# Side-chain replacements in a minibinder against cytochrome c556

The target was cytochrome c556 from Gammaproteobacteria.

Target sequence: MTPFVMKTTLIVATLALLAGSAQAQEGTAEGLVAGMERADMTYRELMEVMGGASGLMHEGILRQNPQMVKSGANIILTHPAPSHDPWAIMAEEDQAGFKSSLVAFDKLLDEYSESTAAAASERDWPAASQALQELNTACVSCHAMWKDKVK

Starting binder sequence: MRLARAALDLLKRAARKGNSMNGLEWLLYIVEMFAKYLGDDPEEAAEIIRQAREVVREAKRRRAR

The predicted pose of the binder on its target:
């Protein structure tokens, strides 16, 4: 008997359970939220914090301060879920579309926050500014689709 | 300084409702960064940070019981 055979059996069972859970979490809004810790805040309060974090990144770029940009990006990258299901802010007929948007925009927020911080760490301020603009566009796009439908 | 005060209020509420230590530390970081970088009154910023740290310290104490 070899260690490879034992590890393969355990890995297959573990990977099947973890892969299923991870893919379900990453592929749906329910899975995304299930993978996050919850904080005692509403979705609106979370959005206020996210706006503040974006503002911190903007100020960091203007001051050419990489640590400020990194701090703002870190807030976005590590944010919790609100204390309720985020889609509960929508009428039932809008919840499926909103869930799809949550999955897509969460990835965009992560990507653009990381890109902004990476450019700032290289002191590439034009690149950091462009990455932050893409982050802002993602925020505005989601709000244009959904903000007036909140109720 | 509004953002830092708003974050402090969220932290205090989260602590009263028994949020996880990870959640409280995330809010503490936000309070500290907003007060440090976005405030324009150093005395108020220091007081906001002091209060935030005390909230987290008290929450840690309660969990150790």
């Amino acid at each position: 008997m070899t260690p490879f055979v034992m590890k393969t059996t355990l890995i297959v069972a573990t990977l099947a359970l973890l892969a299923g859970s991870a893919q379900a979490q990453e592929g749906t809004a329910e899975g995304l939220v299930a993978g996050m810790e919850r904080a005692d805040m509403t979705y609106r309060e979370l959005m206020e914090v996210m706006g503040g974090a974006s503002g911190l990144m903007h100020e960091g770029i203007l001051r050419q301060n990489p640590q400020m940009v990194k701090s703002g990006a870190n807030i976005i990258l590590t944010h919790p879920a609100p204390s309720h299901d985020p889609w509960a802010i929508m009428a039932e007929e809008d919840q499926a579309g909103f869930k799809s948007s949550l999955v897509a925009f969460d990835k965009l927020l992560d990507e653009y926050s990381e890109s902004t911080a990476a450019a700032a760490s290289e002191r590439d301020w034009p690149a950091a500014s462009q990455a932050l603009q893409e982050l802002n566009t993602a925020c505005v796009s989601c709000h244009a689709m959904w903000k007036d439908k909140v109720k | 300084m509004r953002l830092a005060r708003a974050a402090l209020d969220l932290l205090k509420r989260a602590a009263r409702k028994g949020n996880s230590m990870n959640g409280l530390e995330w809010l503490l970081y936000i309070v500290e960064m907003f007060a440090k970088y976005l405030g324009d009154d150093p005395e108020e910023a220091a007081e906001i940070i002091r209060q935030a740290r005390e909230v987290v310290r008290e929450a840690k104490r309660r969990r150790a019981r």

All structures and effects described here were predicted by computation rather than measured.

## Step 1: Leu38Met

Leu38, in the binder's second helix, rested against the target's Leu56. The predicted effect of methionine was neutral, and the starting design remained the running best. Met38 kept the contact, suggesting that either hydrophobic side chain could cover this spot.

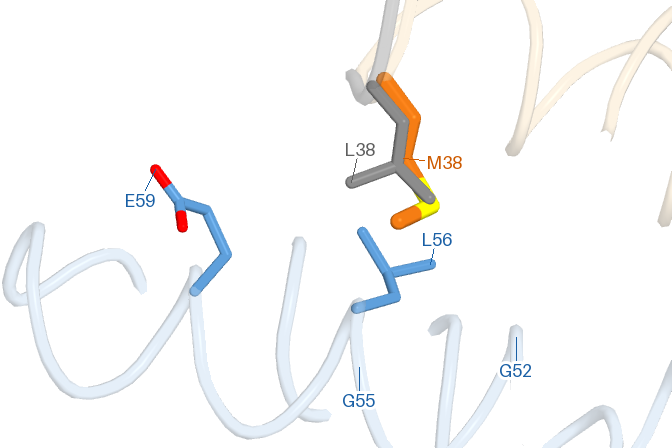
Leu38Met, with the old side chain in gray, the new one in orange, and target residues Gly52, Gly55, Leu56 and Glu59 in blue. The close-ups each come from a single predicted structure, whose polar contacts are dashed; the description keeps to bonds found in a majority of the models.

## Step 2: Lys17Asn

In the binder's first helix, Lys17 formed a salt bridge with target Asp40. Asparagine made no appreciable predicted difference and was not kept. It hydrogen-bonded to Asp40 instead, while binder Arg2 gained a salt bridge to target Glu48, possibly compensating for the lost charge pair.

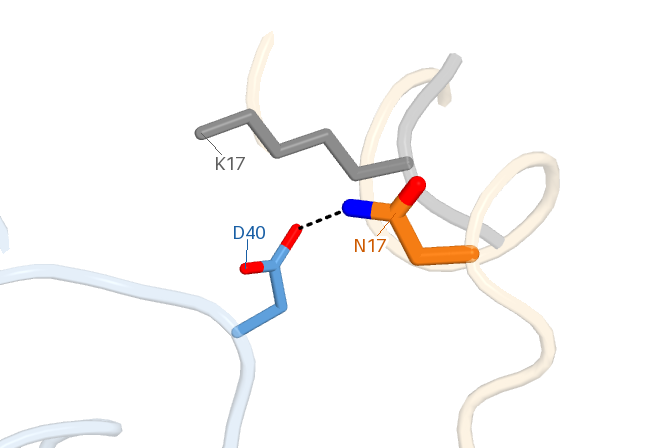
Lys17Asn beside target Asp40.

## Step 3: Phe34Gln

The ring of Phe34, in the binder's second helix, lay over target Gly52 and Ala53. Glutamine had a negative predicted effect, so phenylalanine stayed. The variant could not be placed reliably on the target. Such small target residues leave a shallow surface that probably suits a broad nonpolar ring better than an amide.

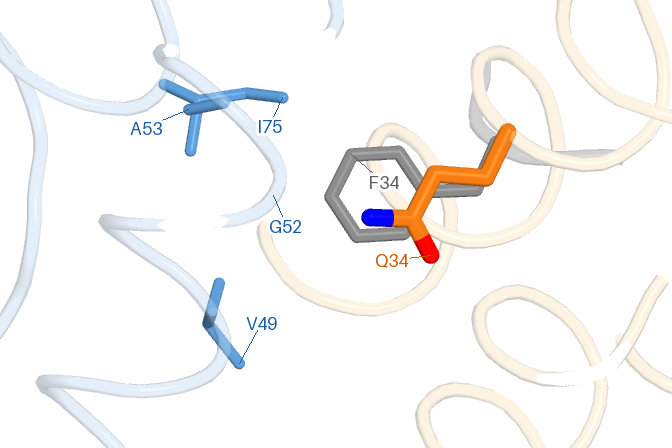
Phe34Gln with target Val49, Gly52, Ala53 and Ile75.

## Step 4: Lys17Glu

This replacement reversed the charge of binder Lys17, the partner of target Asp40. The predicted effect was neutral, leaving the running best unchanged. Glu17 sat near the like-charged Asp40, and binder Asn19 lost its hydrogen bond to that residue's backbone. As in step 2, the lysine's salt bridge appeared dispensable.

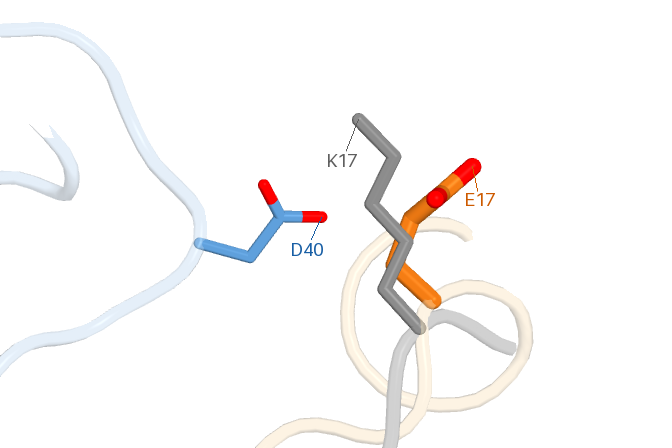
Lys17Glu beside target Asp40.

## Step 5: Arg13Glu

Arg13, in the binder's first helix, formed salt bridges with target Asp40 and Glu45 and hydrogen-bonded to the Asp40 backbone. With glutamate, the predicted effect was negative, and arginine was retained. No dependable binding arrangement emerged, plausibly because an acid now faced two acids.

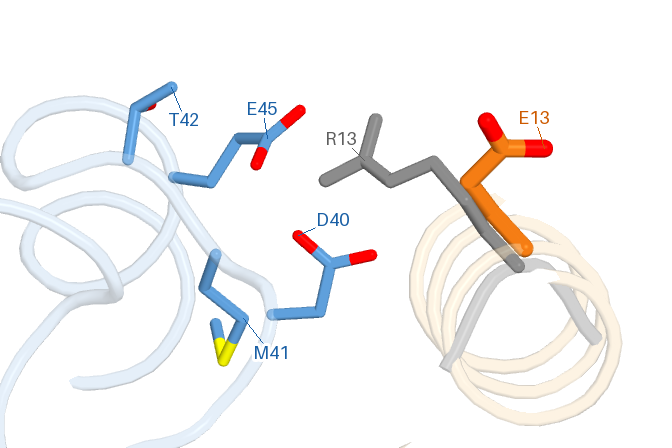
Arg13Glu with target Asp40, Met41, Thr42 and Glu45.

## Step 6: Leu10Val and Asn22Gln

Binder Leu10, in the first helix, touched target Glu45, while Asn22, in the second, hydrogen-bonded to target Glu37. Together the replacements had a negative predicted effect and were dropped. The modelled complex was too uncertain to read, and either the shorter valine or the longer glutamine could have been responsible.

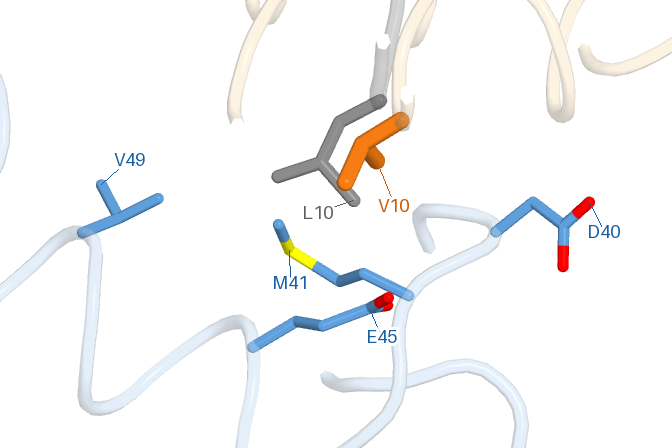
Leu10Val with target Asp40, Met41, Glu45 and Val49.

## Step 7: Trp26Leu

From the binder's second helix, Trp26 contacted target Met41, Val49, Ile75, Thr78, His79 and Pro80, hydrogen-bonding to Thr78 and the Ile75 backbone. Leucine was neutral in the prediction and was not adopted. It touched only target Glu37, but binder Leu10, Arg13 and Leu27 gained packing against target Met41, Asp40 and Ala39, respectively. That may have offset the losses.

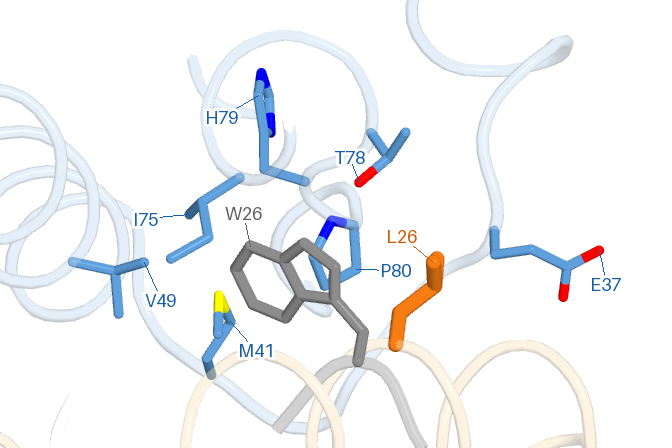
Trp26Leu among target Glu37, Met41, Val49, Ile75, Thr78, His79 and Pro80.

## Step 8: Asp9Arg

Asp9, in the binder's first helix, had no consistent contact with the target. The predicted effect of arginine was strongly positive, and this variant became the running best. Arg9 also lacked a lasting partner, so contacts did not explain the gain. One possibility is a better long-range charge match with the target's acidic surface.

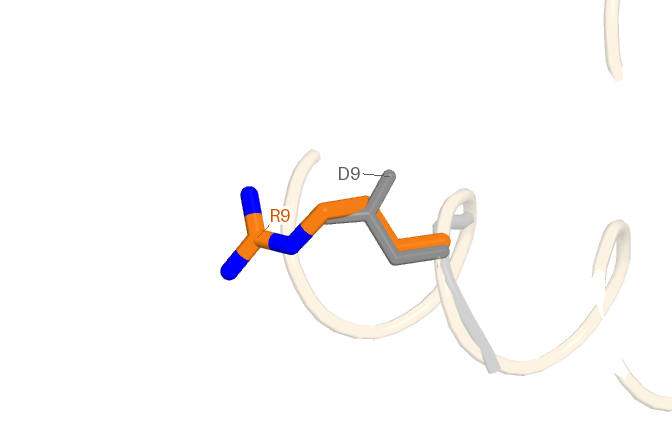
Asp9Arg, with no target residue near enough to show.

## Step 9: Asn19Val and Tyr37Ala

Asn19, in a binder loop, hydrogen-bonded to the target backbone at Arg38 and Asp40. Binder Tyr37, in the second helix, covered target Leu56 and Met68. The pair was rejected after a strongly negative predicted effect, with no trustworthy model of the complex. Valine's side chain cannot hydrogen-bond and alanine lacks tyrosine's reach, so either loss could have mattered.

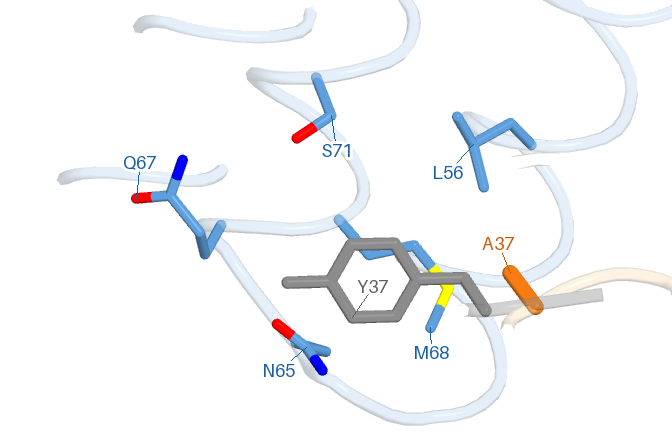
Tyr37Ala with target Leu56, Asn65, Gln67, Met68 and Ser71.

## Step 10: Ile30Val

Ile30, in the binder's second helix, sat against target Val49 and Ile75. Trimming it to valine had a large positive predicted effect, and Val30 joined Arg9 in the running best. Valine kept both partners, while binder Tyr29 lost a hydrogen bond to target Ser71. These contacts did not account for the gain, though a smaller side chain may have fitted more comfortably.

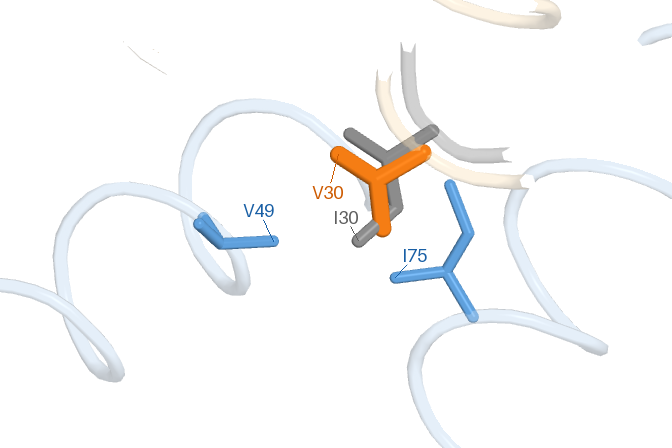
Ile30Val against target Val49 and Ile75.

## Step 11: Glu58Arg

Glu58, in the binder's third helix, had no regular target partner. The predicted effect of arginine was neutral, so glutamate stayed. Arg58 found no partner either, and the contrast with step 8 suggested that the location of added positive charge mattered.

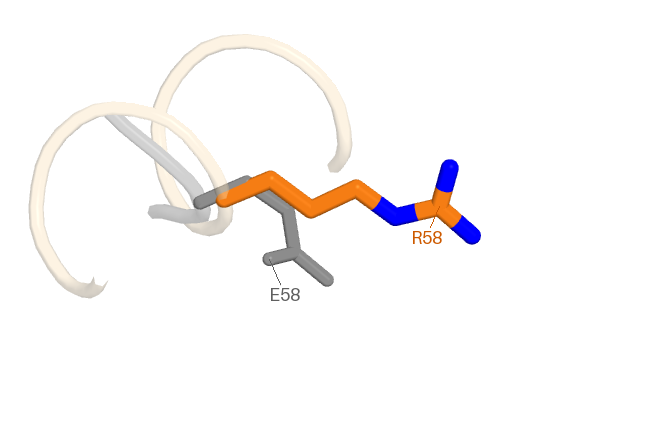
Glu58Arg, with no target residue within drawing distance.

## Step 12: Phe34Arg

In the running best, binder Phe34 touched target Val49, Gly52, Ala53 and Ile75. Arginine produced a strongly negative predicted effect and was discarded. The binder's placement became uncertain, as it had with glutamine. This nonpolar patch probably disfavored polar groups, especially charged ones.

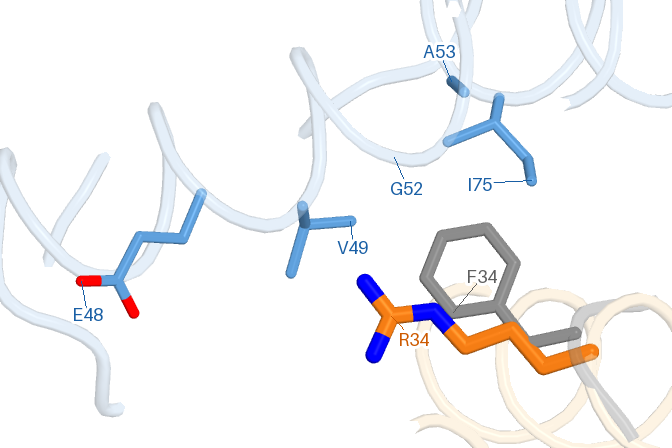
Phe34Arg with target Glu48, Val49, Gly52, Ala53 and Ile75.

## Step 13: Ala64Arg

Near the end of the binder's third helix, Ala64 made no persistent target contact. Arginine left the prediction essentially unchanged and was not carried forward. It also failed to engage the target, probably lying too far away.

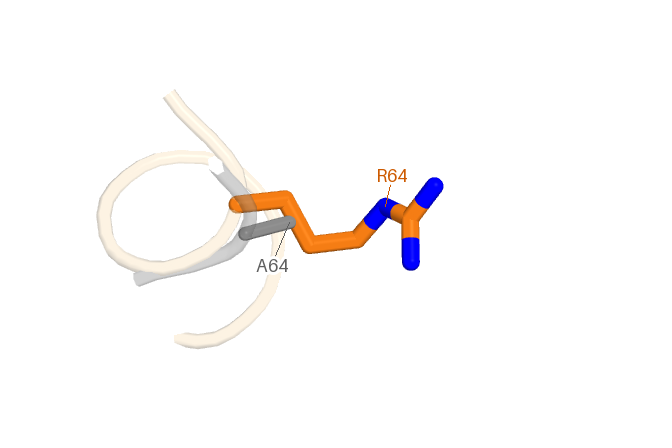
Ala64Arg, with no target residue close enough to appear.

## Step 14: Trp26Gln

Binder Trp26 still occupied its site around target Ile75 and Thr78, now also reaching Met50. The predicted effect of glutamine was strongly negative, so tryptophan remained. No reliable complex was obtained. Since leucine had been tolerated, albeit in an earlier design, this position seemed to need hydrophobic character more than tryptophan specifically.

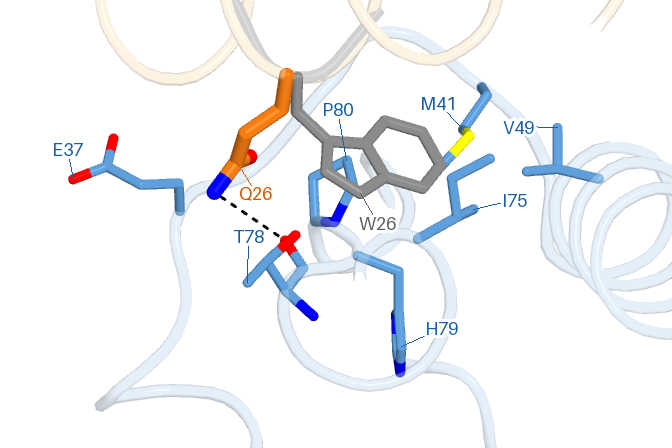
Trp26Gln among target Glu37, Met41, Val49, Ile75, Thr78, His79 and Pro80.

## Step 15: Asn22Arg

By now, binder Asn22 touched target Glu37 without a hydrogen bond. Arginine's predicted effect was neutral, and the running best stood. Arg22 lay against Glu37 but formed no salt bridge, which may explain why the opposite charge added little.

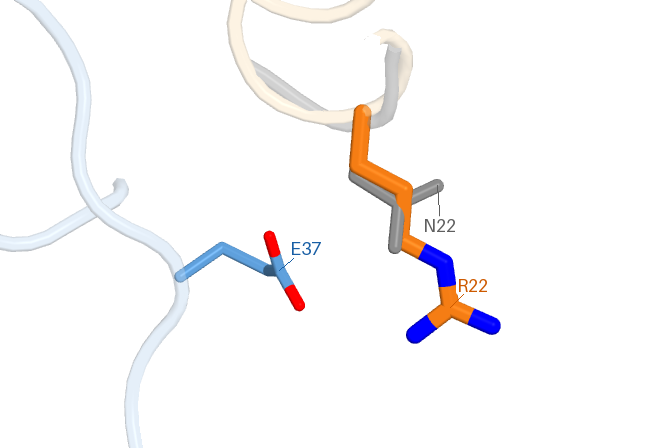
Asn22Arg beside target Glu37.

## Step 16: Leu10Thr and Tyr29Ser

Binder Leu10 contacted target Glu45. Tyr29, in the binder's second helix, lay along target Ser71, Asn74 and Ile75 and hydrogen-bonded to Asn74. The combined predicted effect was negative, and neither replacement was kept. Thr10 touched target Met41 instead, Ser29 had no stable contact, and target Ile75 exchanged binder Phe34 for Met33. Losing the tyrosine's surface was a plausible cause, but it was not tested alone.

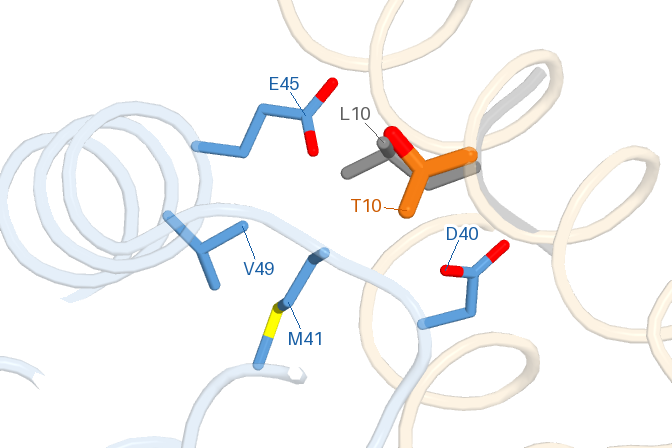
Leu10Thr with target Asp40, Met41, Glu45 and Val49.

## Step 17: Arg13Lys and Asn19Gln

Binder Arg13 bridged target Asp40 and Glu45, while binder Asn19 held the target loop from Arg38 to Asp40. These conservative replacements gave a negative predicted effect and were set aside. Lys13 kept only the Glu45 salt bridge, and Gln19 preserved the backbone hydrogen bonds but no longer packed against Asp40. A looser hold on Asp40, through either change, may have been the cost.

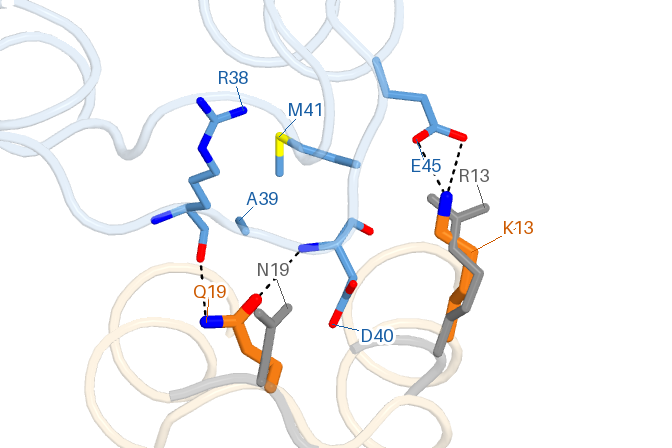
Arg13Lys and Asn19Gln with target Arg38, Ala39, Asp40, Met41 and Glu45.

## Step 18: Leu10Phe

Binder Leu10 still touched only target Glu45. Enlarging it to phenylalanine had a neutral predicted effect, so leucine stayed. Phe10 reached target Met41 and Val49 as well, but binder Trp26 lost Met41, perhaps cancelling the benefit.

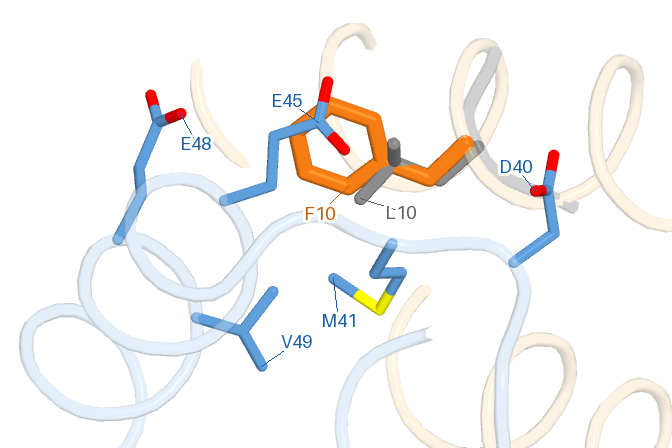
Leu10Phe with target Asp40, Met41, Glu45, Glu48 and Val49.

## Step 19: Asn22Lys and Gly23Val

Early in the binder's second helix, Asn22 touched target Glu37, while its neighbor Gly23 had no lasting contact. The predicted effect was positive, and both replacements entered the running best. Lys22 stayed against Glu37, and Val23 reached target Ala39. Binder Tyr29 regained its hydrogen bond to target Ser71, while binder Trp26 and Phe34 lost target Met41 and Ile75, respectively. New packing or a less flexible helix may have helped, but neither replacement was tested separately.

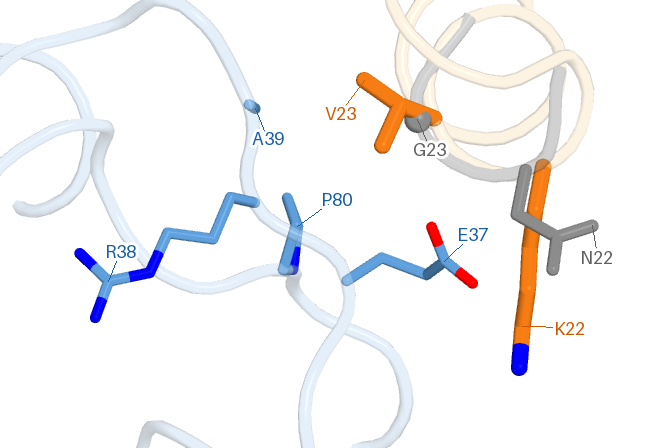
Asn22Lys and Gly23Val with target Glu37, Arg38, Ala39 and Pro80.

## The final design and what the target favored

The best design overall carried Asp9Arg, Asn22Lys, Gly23Val and Ile30Val. Relative to the start, the predicted effect was strongly positive, and the interface was modelled with confidence.

Final binder sequence: MRLARAALRLLKRAARKGNSMKVLEWLLYVVEMFAKYLGDDPEEAAEIIRQAREVVREAKRRRAR

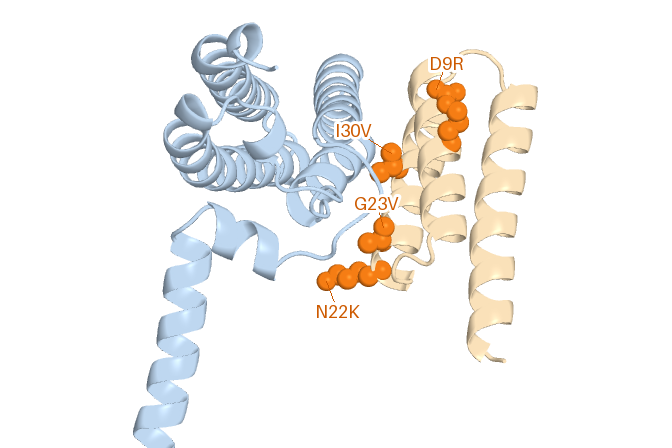
The final complex, with the target in pale blue, the binder in pale orange, and side chains that differ from the start as orange spheres.

The predictions favored a largely hydrophobic face on the binder's second helix, set against target Val49, Gly52, Ala53, Leu56 and Ile75. At its center, binder position 26 accepted tryptophan or leucine, position 30 preferred valine to isoleucine, and position 34 did best with phenylalanine. Tyr29 and Tyr37 extended this face, although the evidence for keeping them came from paired replacements.

At the target's acidic patch around Asp40 and Glu45, the predictions favored binder Arg13, with Asn19 hydrogen-bonding to the target backbone. They also favored arginine over aspartate at binder position 9, despite its lack of direct contact, and Lys22 together with Val23. Binder positions 17, 38, 58 and 64 were indifferent to the replacements tried.

The predictions argued against polar or charged side chains at binder position 34, glutamine at 26 and an acid at 13. Small branched residues at position 10 also deserved caution, though they were only tried alongside other changes.